# Design review of a minibinder against a bacterial YkuD domain-containing protein

Target, the YkuD domain-containing protein: MEVDLMARYELGAIYKIDGGEKSYYARLLTSDVYGVFEPVLGEICQATFENTPYRLYISTGSFAVKRGFWEKVIPSPDKTDAERWSGPSHLIGFAPWDIESSLERRNSFDRHGCTEILNREEYITYLKLGYMSNILPMYENIPKFLDIYYENWPQSYIYSSVLGGTHEHEKKQISILKELGFDVSQYE

Starting binder, 63 residues: VTPQEIAEDFAASIVERLRGPEPQITRQIESLGKDIAASGMGMSDDEAVRLLREAYDAEVARR

Folding the sequences together gives this model.
Amino acid sequence: MEVDLMARYELGAIYKIDGGEKSYYARLLTSDVYGVFEPVLGEICQATFENTPYRLYISTGSFAVKRGFWEKVIPSPDKTDAERWSGPSHLIGFAPWDIESSLERRNSFDRHGCTEILNREEYITYLKLGYMSNILPMYENIPKFLDIYYENWPQSYIYSSVLGGTHEHEKKQISILKELGFDVSQYE
Amino acid sequence: VTPQEIAEDFAASIVERLRGPEPQITRQIESLGKDIAASGMGMSDDEAVRLLREAYDAEVARR
Repeated sequence: MEVDLMARYELGAIYKIDGGEKSYYARLLTSDVYGVFEPVLGEICQATFENTPYRLYISTGSFAVKRGFWEKVIPSPDKTDAERWSGPSHLIGFAPWDIESSLERRNSFDRHGCTEILNREEYITYLKLGYMSNILPMYENIPKFLDIYYENWPQSYIYSSVLGGTHEHEKKQISILKELGFDVSQYE
Repeated sequence: VTPQEIAEDFAASIVERLRGPEPQITRQIESLGKDIAASGMGMSDDEAVRLLREAYDAEVARR
């Protein structure tokens, strides 16, 4: 079957991303931001995805789609309904290996990719919801990222770099997570 | 596909959203680059900031 390059890149369309052990499905939301769906049960069709929430969000360039590395499996619904399938209004930047710095910067991106600094309460709320910008310009890193973090998102990512530094650094990471209300019993 | 082609494609998507005078653009690029490194695997802060700055400058020059 012939696929036109113009038809491959389509806002609102759903693409299949093949990981090492499983496949992921993602809708192209705005520009280069994708909403990666929760696990899909049943037939791969518009109706199935209309009832499936996003689990997490990734951002990458258009090459994965335009060059056909990620297959379009479902065309865009009605583009005038973009609000219905849009993601959150903001996605935060978060570094699990430097939680203190992340909380100080409180960086975020709106639906157009413009940067904004959120207040502390908003930032922590988005962190707990897992509304994080996972910007991976090298599209080949997206399947690797999903294979590691998708199953237990966002906890798998938030906890991913608590350990691995100096004892003092690890204590600080744990202390901050506890203050924010995360379960840190595994480190105690 | 080359690392340069990927960088150019990604930057074209981002650069049209960065706004303001140069000091503000510089701060936005630095902040965005660090968040890219934080969310991405295998990219340092300096690499992400440099990649984004280079791509921004190239896109501005092209337009």

The target site included the stretch from Ser59 to Phe63, a loop from Gly93 to Trp97, the polar residues Arg105 and Asn107, and a hydrophobic run from Ile135 to Met138 leading into a helix. All structures and binding outcomes here were computed, not measured in an assay. Each variant was compared with the parent sequence, meaning the best design up to that point.

## Glu5 to Asp and Asp9 to Glu

With Glu5 to Asp and Asp9 to Glu in place, the binder was predicted to outperform the starting sequence, which had no reliable pose. In its first helix, Asp5 made no consistent contact, while Glu9 grazed target Ser62 and Phe63. Glutamate's longer reach may have helped, although the swaps were not separated. Both were kept.

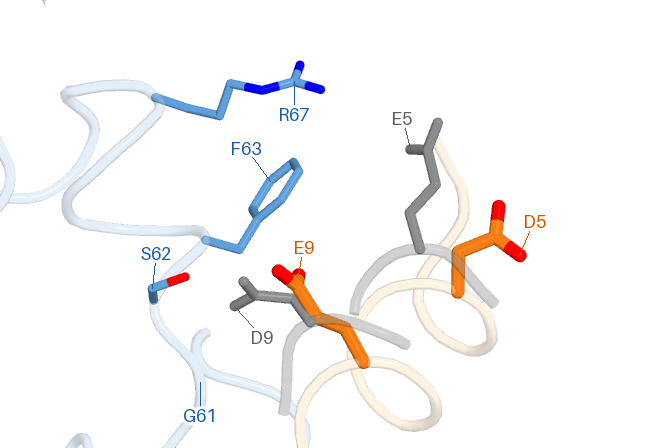
Binder Asp9 to Glu and Glu5 to Asp, with old side chains in gray, new ones in orange, and target Gly61, Ser62, Phe63 and Arg67 in blue. Here and below, any dashes link polar atoms that lie close in one sampled model; the text follows the consensus of the predictions, so the two can differ.

## Ser39 to Thr

Ser39 to Thr on the binder sent predicted binding up. In the loop after the second helix, serine had touched target Asn134 and Ile135, hydrogen-bonding to the latter's backbone. Threonine instead lay against Asn134, Leu136 and Phe145, so its added methyl probably suited this hydrophobic patch. The swap was carried forward.

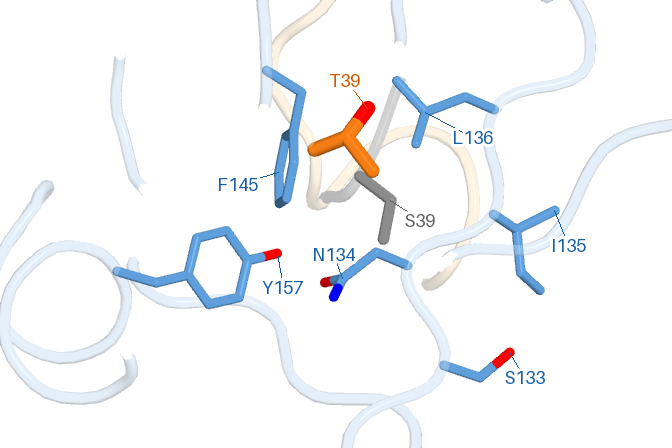
Binder Ser39 to Thr beside target Asn134, Ile135, Leu136 and Phe145.

## Phe10 to Leu and Ala38 to Lys

Phe10 to Leu and Ala38 to Lys in the binder were expected to lower affinity sharply, and no dependable pose remained. Phe10 had covered target Thr60, Gly61, Ile135 and Pro137, while Ala38, in the second helix, had met target Ala95. Lost aromatic surface, crowding by lysine, or both could have been responsible. Neither was kept.

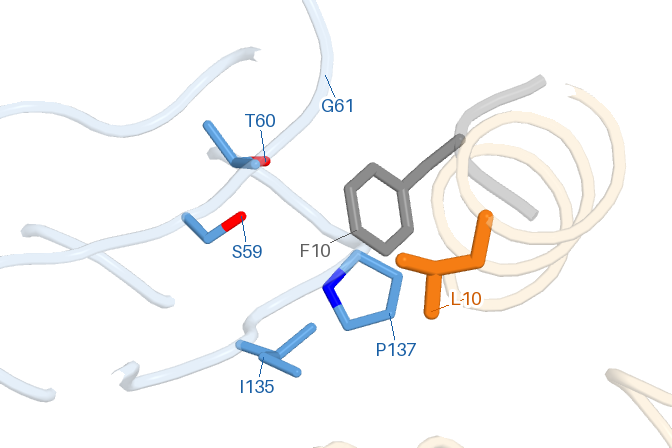
Binder Phe10 to Leu, overlaid on the earlier pose, with target Thr60, Gly61, Ile135 and Pro137.

## Ile6 to Gln and Ile36 to Leu

Together, binder Ile6 to Gln and Ile36 to Leu seemed not to matter for predicted binding. Gln6, in the first helix, retained isoleucine's contacts with target Phe63, Met138 and Tyr139 and added hydrogen bonds to the Tyr139 backbone and Glu140. Leu36, in the second helix, still touched target Ile135 and Pro137. A gain and a loss may have cancelled, and the parent sequence stood.

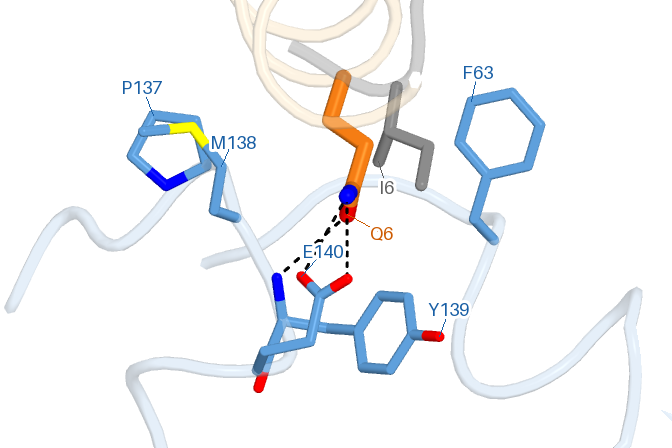
Binder Ile6 to Gln with target Phe63, Met138, Tyr139 and Glu140.

## Ile6 to Gln alone

Modelled binding after Ile6 to Gln alone was better than that of the parent sequence. Glutamine gave up target Phe63 but stayed against Met138 and Tyr139, and its hydrogen bond to the Tyr139 backbone plausibly satisfied a polar group that isoleucine could not. Binder Glu9 also gained hydrogen bonds to target Ser62. Gln6 was kept, and the comparison suggested that Leu36 had offset its benefit.

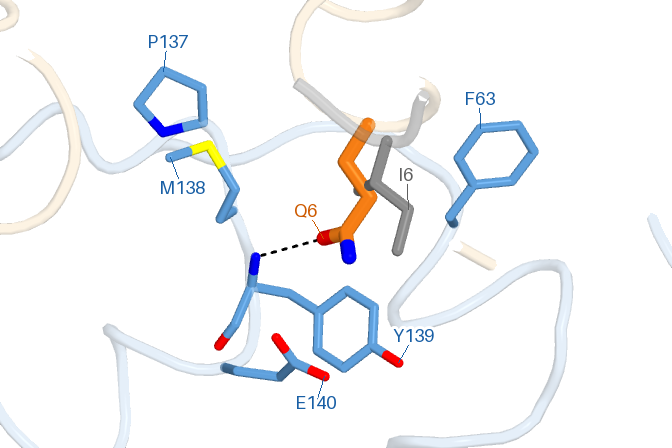
Binder Ile6 to Gln near target Phe63 and Pro137 through Glu140.

## Ser31 to His and Ala38 to Trp

Swapped into the parent sequence, Ser31 to His and Ala38 to Trp severely impaired predicted binding. In the second helix, His31 traded serine's hydrogen bonds to target Arg105 for contact with Arg105, Asn107 and Ile117. The pose moved, leaving Trp38 on target Pro137, whereas alanine had met Ala95 and bonded through its backbone to Tyr157. The added bulk probably displaced the helix, and both swaps were dropped.

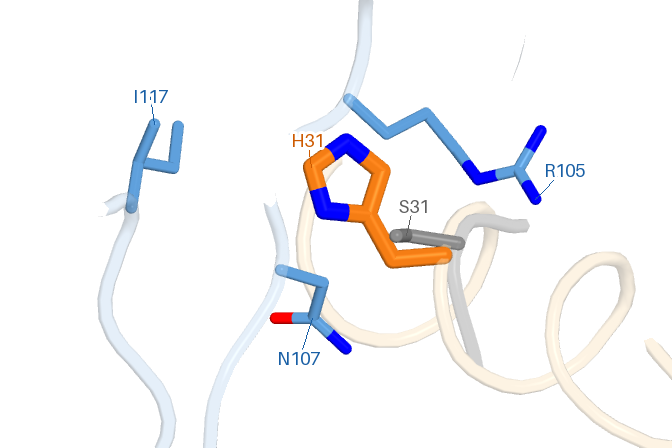
Binder Ser31 to His with target Arg105, Asn107 and Ile117.

## Thr39 to Ser

With Thr39 to Ser in place, the binder was predicted to underperform the parent sequence. Serine still touched target Leu136 and Phe145, but presumably filled the space less well without the methyl. This agreed with the earlier forward swap, and Thr39 stayed.

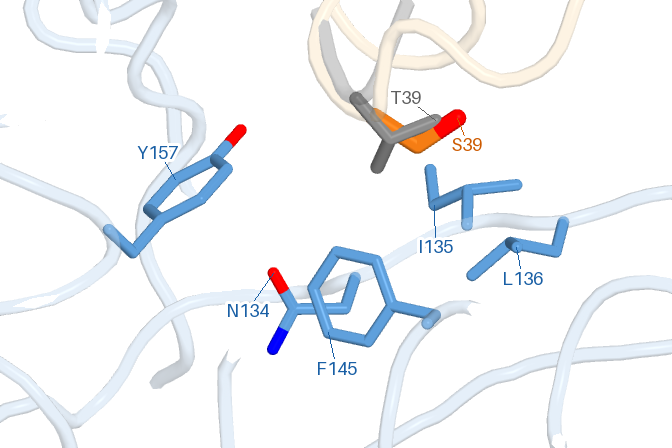
Binder Thr39 to Ser beside target Ile135, Leu136, Phe145 and Tyr157.

## Asp5 to Glu and Gly42 to Asp

Asp5 to Glu and Gly42 to Asp on the binder moved computed binding up. In the loop, Gly42 had only brushed target Met138 and Asn141. Asp42 settled against target Leu136, Pro137 and Met138, hydrogen-bonding to the Met138 backbone and Asn141, both suitable donors for a carboxylate. The restored Glu5 had no lasting contact, so Asp42 was the likelier contributor, though it was never tested alone. Both were carried forward.

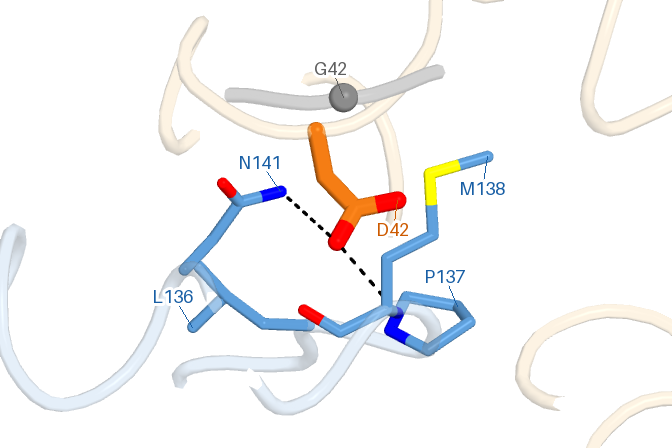
Binder Gly42 to Asp with target Leu136, Pro137, Met138 and Asn141.

## Arg17 to Ala and Asp42 to Glu

Arg17 to Ala and Asp42 to Glu in the binder were expected to lower affinity. Arg17 had reached from the first helix to target Ser31 and Gly113, whereas alanine only skimmed Cys114. Glu42 preserved aspartate's contacts, but neighbouring Met41 lost its backbone hydrogen bond to target Asn141. Either the truncation or a strained loop could have explained the decline, and neither swap was retained.

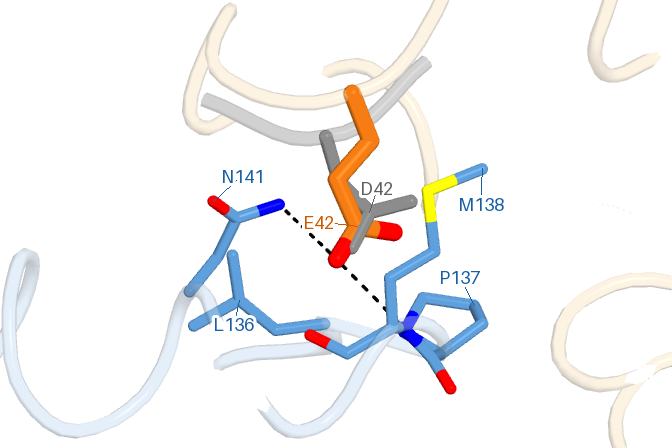
Binder Asp42 to Glu against target Leu136, Pro137, Met138 and Asn141.

## Asp35 to Asn

Binder Asp35 to Asn seemed to hurt predicted binding badly. From the second helix, aspartate had formed a salt bridge with target Arg105, hydrogen-bonded to Asn107 and touched Gly93 and Phe109. With asparagine, the binder could not be placed reliably. Because the amide is similar in size but neutral, the result pointed to a need for the charge. Asp35 stayed.

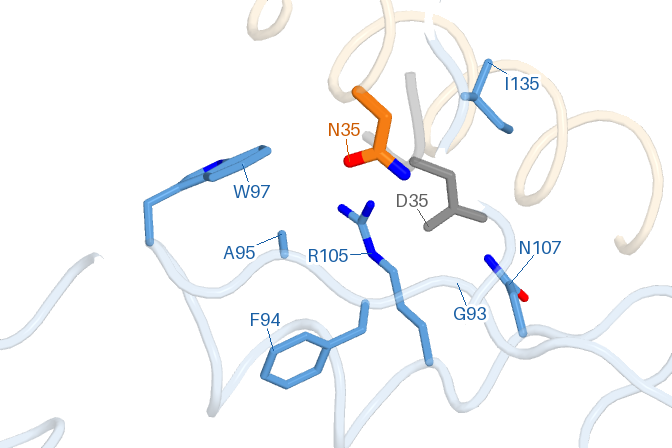
Binder Asp35 to Asn among target Gly93, Trp97, Arg105 and Asn107.

## Gln6 to Ser and Glu9 to Asp

Predicted binding after Gln6 to Ser and Glu9 to Asp was far worse than that of the parent sequence. Ser6 touched target Pro137 and Met138 but lost the bond to the Tyr139 backbone. Asp9 still bonded to target Ser62 and added a bond to the Phe63 backbone. The contacts made serine's short reach the likelier problem, without clearing Asp9. Both were discarded.

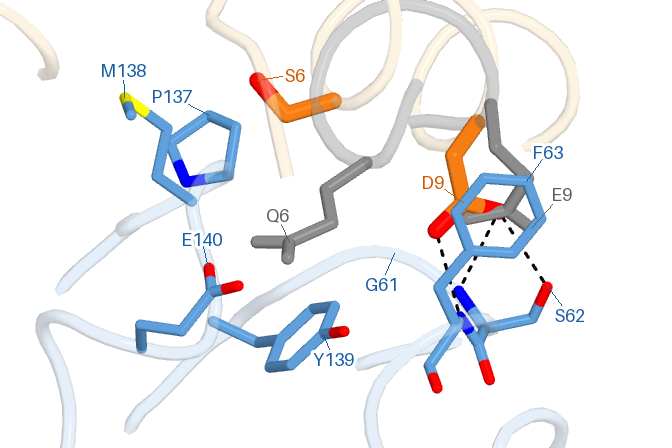
Binder Glu9 to Asp and Gln6 to Ser with target Ser62, Phe63, Met138 and Tyr139.

## Gln6 to Tyr

Swapped into the parent sequence, Gln6 to Tyr greatly impaired modelled binding. Tyrosine lay on target Pro137 and Met138 and hydrogen-bonded to Glu140, but gave up Tyr139. The rigid ring apparently could not reproduce glutamine's bond to the target backbone, and the swap was rejected.

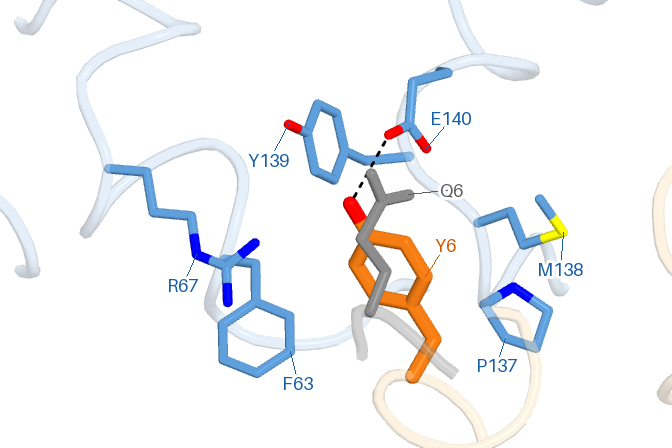
Binder Gln6 to Tyr near target Pro137, Met138, Tyr139 and Glu140.

## Ile36 to Thr

With Ile36 to Thr in place, the binder was predicted to underperform the parent sequence. Both side chains touched target Ile135 and Pro137, but the smaller, more polar threonine probably matched this nonpolar surface less well. Leucine's apparent cost suggested that shape mattered too. Ile36 remained.

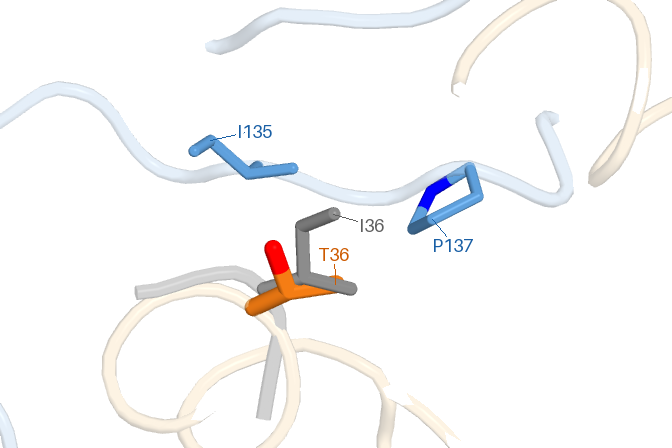
Binder Ile36 to Thr against target Ile135 and Pro137.

## Ala38 to Val

Ala38 to Val on the binder brought computed binding down steeply. Valine touched target Phe94 and Trp97 as well as Ala95, but alanine's backbone hydrogen bonds to Trp97 and Tyr157 disappeared. The branched side chain likely held the end of the helix away from the target, so Ala38 stayed.

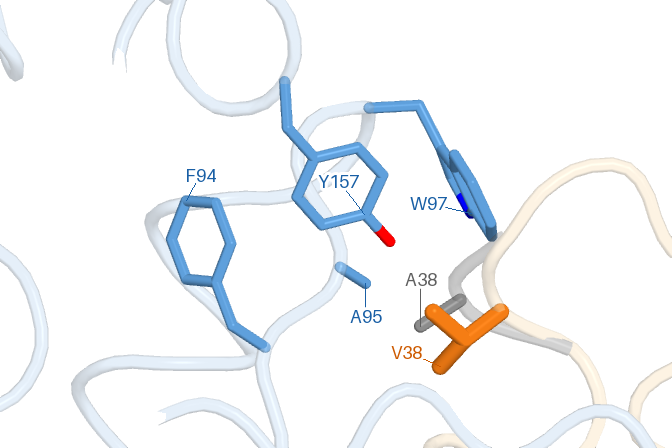
Binder Ala38 to Val among target Phe94, Ala95, Trp97 and Tyr157.

## Thr39 to Val

Thr39 to Val in the binder was expected to lower affinity and was not kept. Valine met target Leu136 and Phe145 just as threonine had, so these contacts did not explain the loss. Nearby, binder Ala38 lost its backbone bond to target Trp97, hinting that threonine's hydroxyl helped shape the loop.

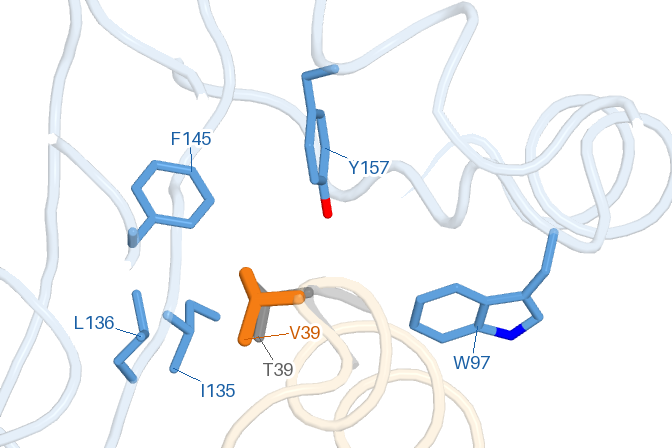
Binder Thr39 to Val beside target Trp97, Leu136 and Phe145.

## Arg19 to Ile and Asp35 to Thr

Binder Arg19 to Ile and Asp35 to Thr seemed to hurt modelled binding greatly. Loop position 19 had no stable target contact in either form. Thr35 lost the links to target Arg105 and Asn107 and merely grazed Ile135 as the binder shifted. Given the asparagine variant, the missing carboxylate was the probable cause. Both swaps were dropped.

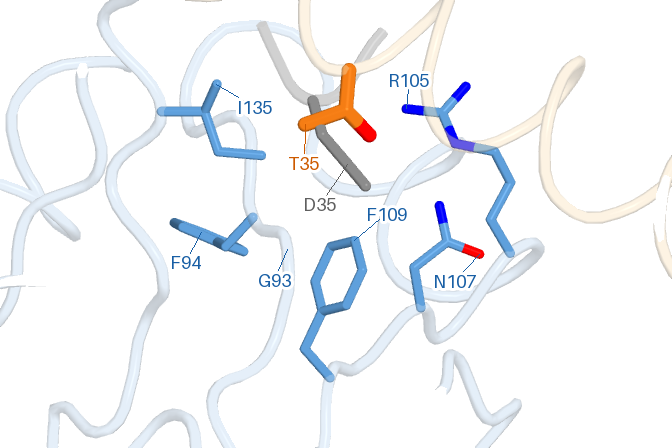
Binder Asp35 to Thr with target Arg105, Asn107, Phe109 and Ile135.

## Gln6 to Arg

Predicted binding after Gln6 to Arg was much worse than that of the parent sequence. Arginine touched target Phe63 and Tyr139 and formed a salt bridge with Glu140, but lost Met138 and the bond to the Tyr139 backbone. Binder Glu9 also lost its bond to the target Ser62 backbone. The charge pair apparently could not compensate, and Gln6 stayed.

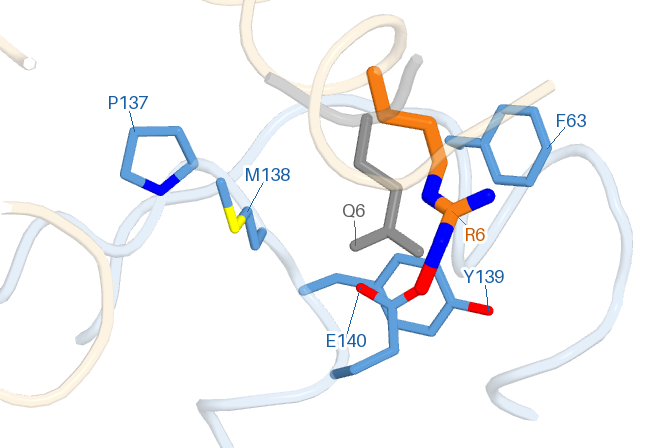
Binder Gln6 to Arg near target Phe63, Met138, Tyr139 and Glu140.

## Arg19 to Met and Ile36 to Asn

Swapped into the parent sequence, Arg19 to Met and Ile36 to Asn strongly impaired computed binding. Position 19 again had no consistent partner. In an altered pose, Asn36 left target Ile135 and hydrogen-bonded to the Met138 backbone and Asn141. The new bonds probably did not repay the lost hydrophobic fit, although Asn36 was not tested alone. Neither swap was kept.

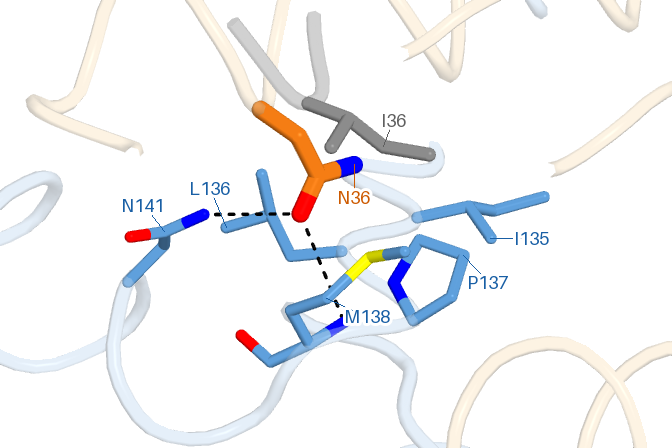
Binder Ile36 to Asn, with the old binder overlaid on the new pose, beside target Ile135, Pro137, Met138 and Asn141.

## The resulting design

The best design came from the Asp5 to Glu and Gly42 to Asp variant: VTPQEQAEEFAASIVERLRGPEPQITRQIESLGKDIAATGMDMSDDEAVRLLREAYDAEVARR

It differed from the start by Ile6 to Gln, Asp9 to Glu, Ser39 to Thr and Gly42 to Asp. It was predicted to bind far better, with a confidently modelled interface.

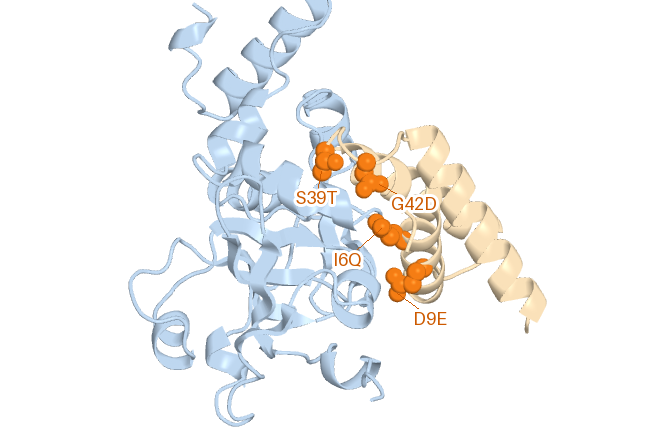
The whole final complex, with the target in pale blue, the binder in pale orange and side chains that differ from the start as orange spheres.

## What the target wanted from a binder

The predictions favored a hydrophobic centre, with binder Phe10 and Ile36 over target Ile135 and Pro137, surrounded by well-placed polar groups. The clearest preferences were a negative Asp35 facing target Arg105 and Asn107, and Gln6 reaching the target Tyr139 backbone. A small Ala38 allowed backbone bonds to target Trp97 and Tyr157, while Thr39, against target Leu136 and Phe145, appeared to need both its methyl and its hydroxyl. Binder Glu9 at target Ser62 and binder Asp42 at target Met138 and Asn141 were also favored, although they, like Phe10, were only tested in paired swaps.

The predictions argued against neutralizing binder position 35, enlarging 38, making 36 polar, or replacing Gln6 with a shorter, aromatic or positive side chain. Extra contacts did not help when they came at the cost of the backbone hydrogen bonds at binder positions 6 and 38.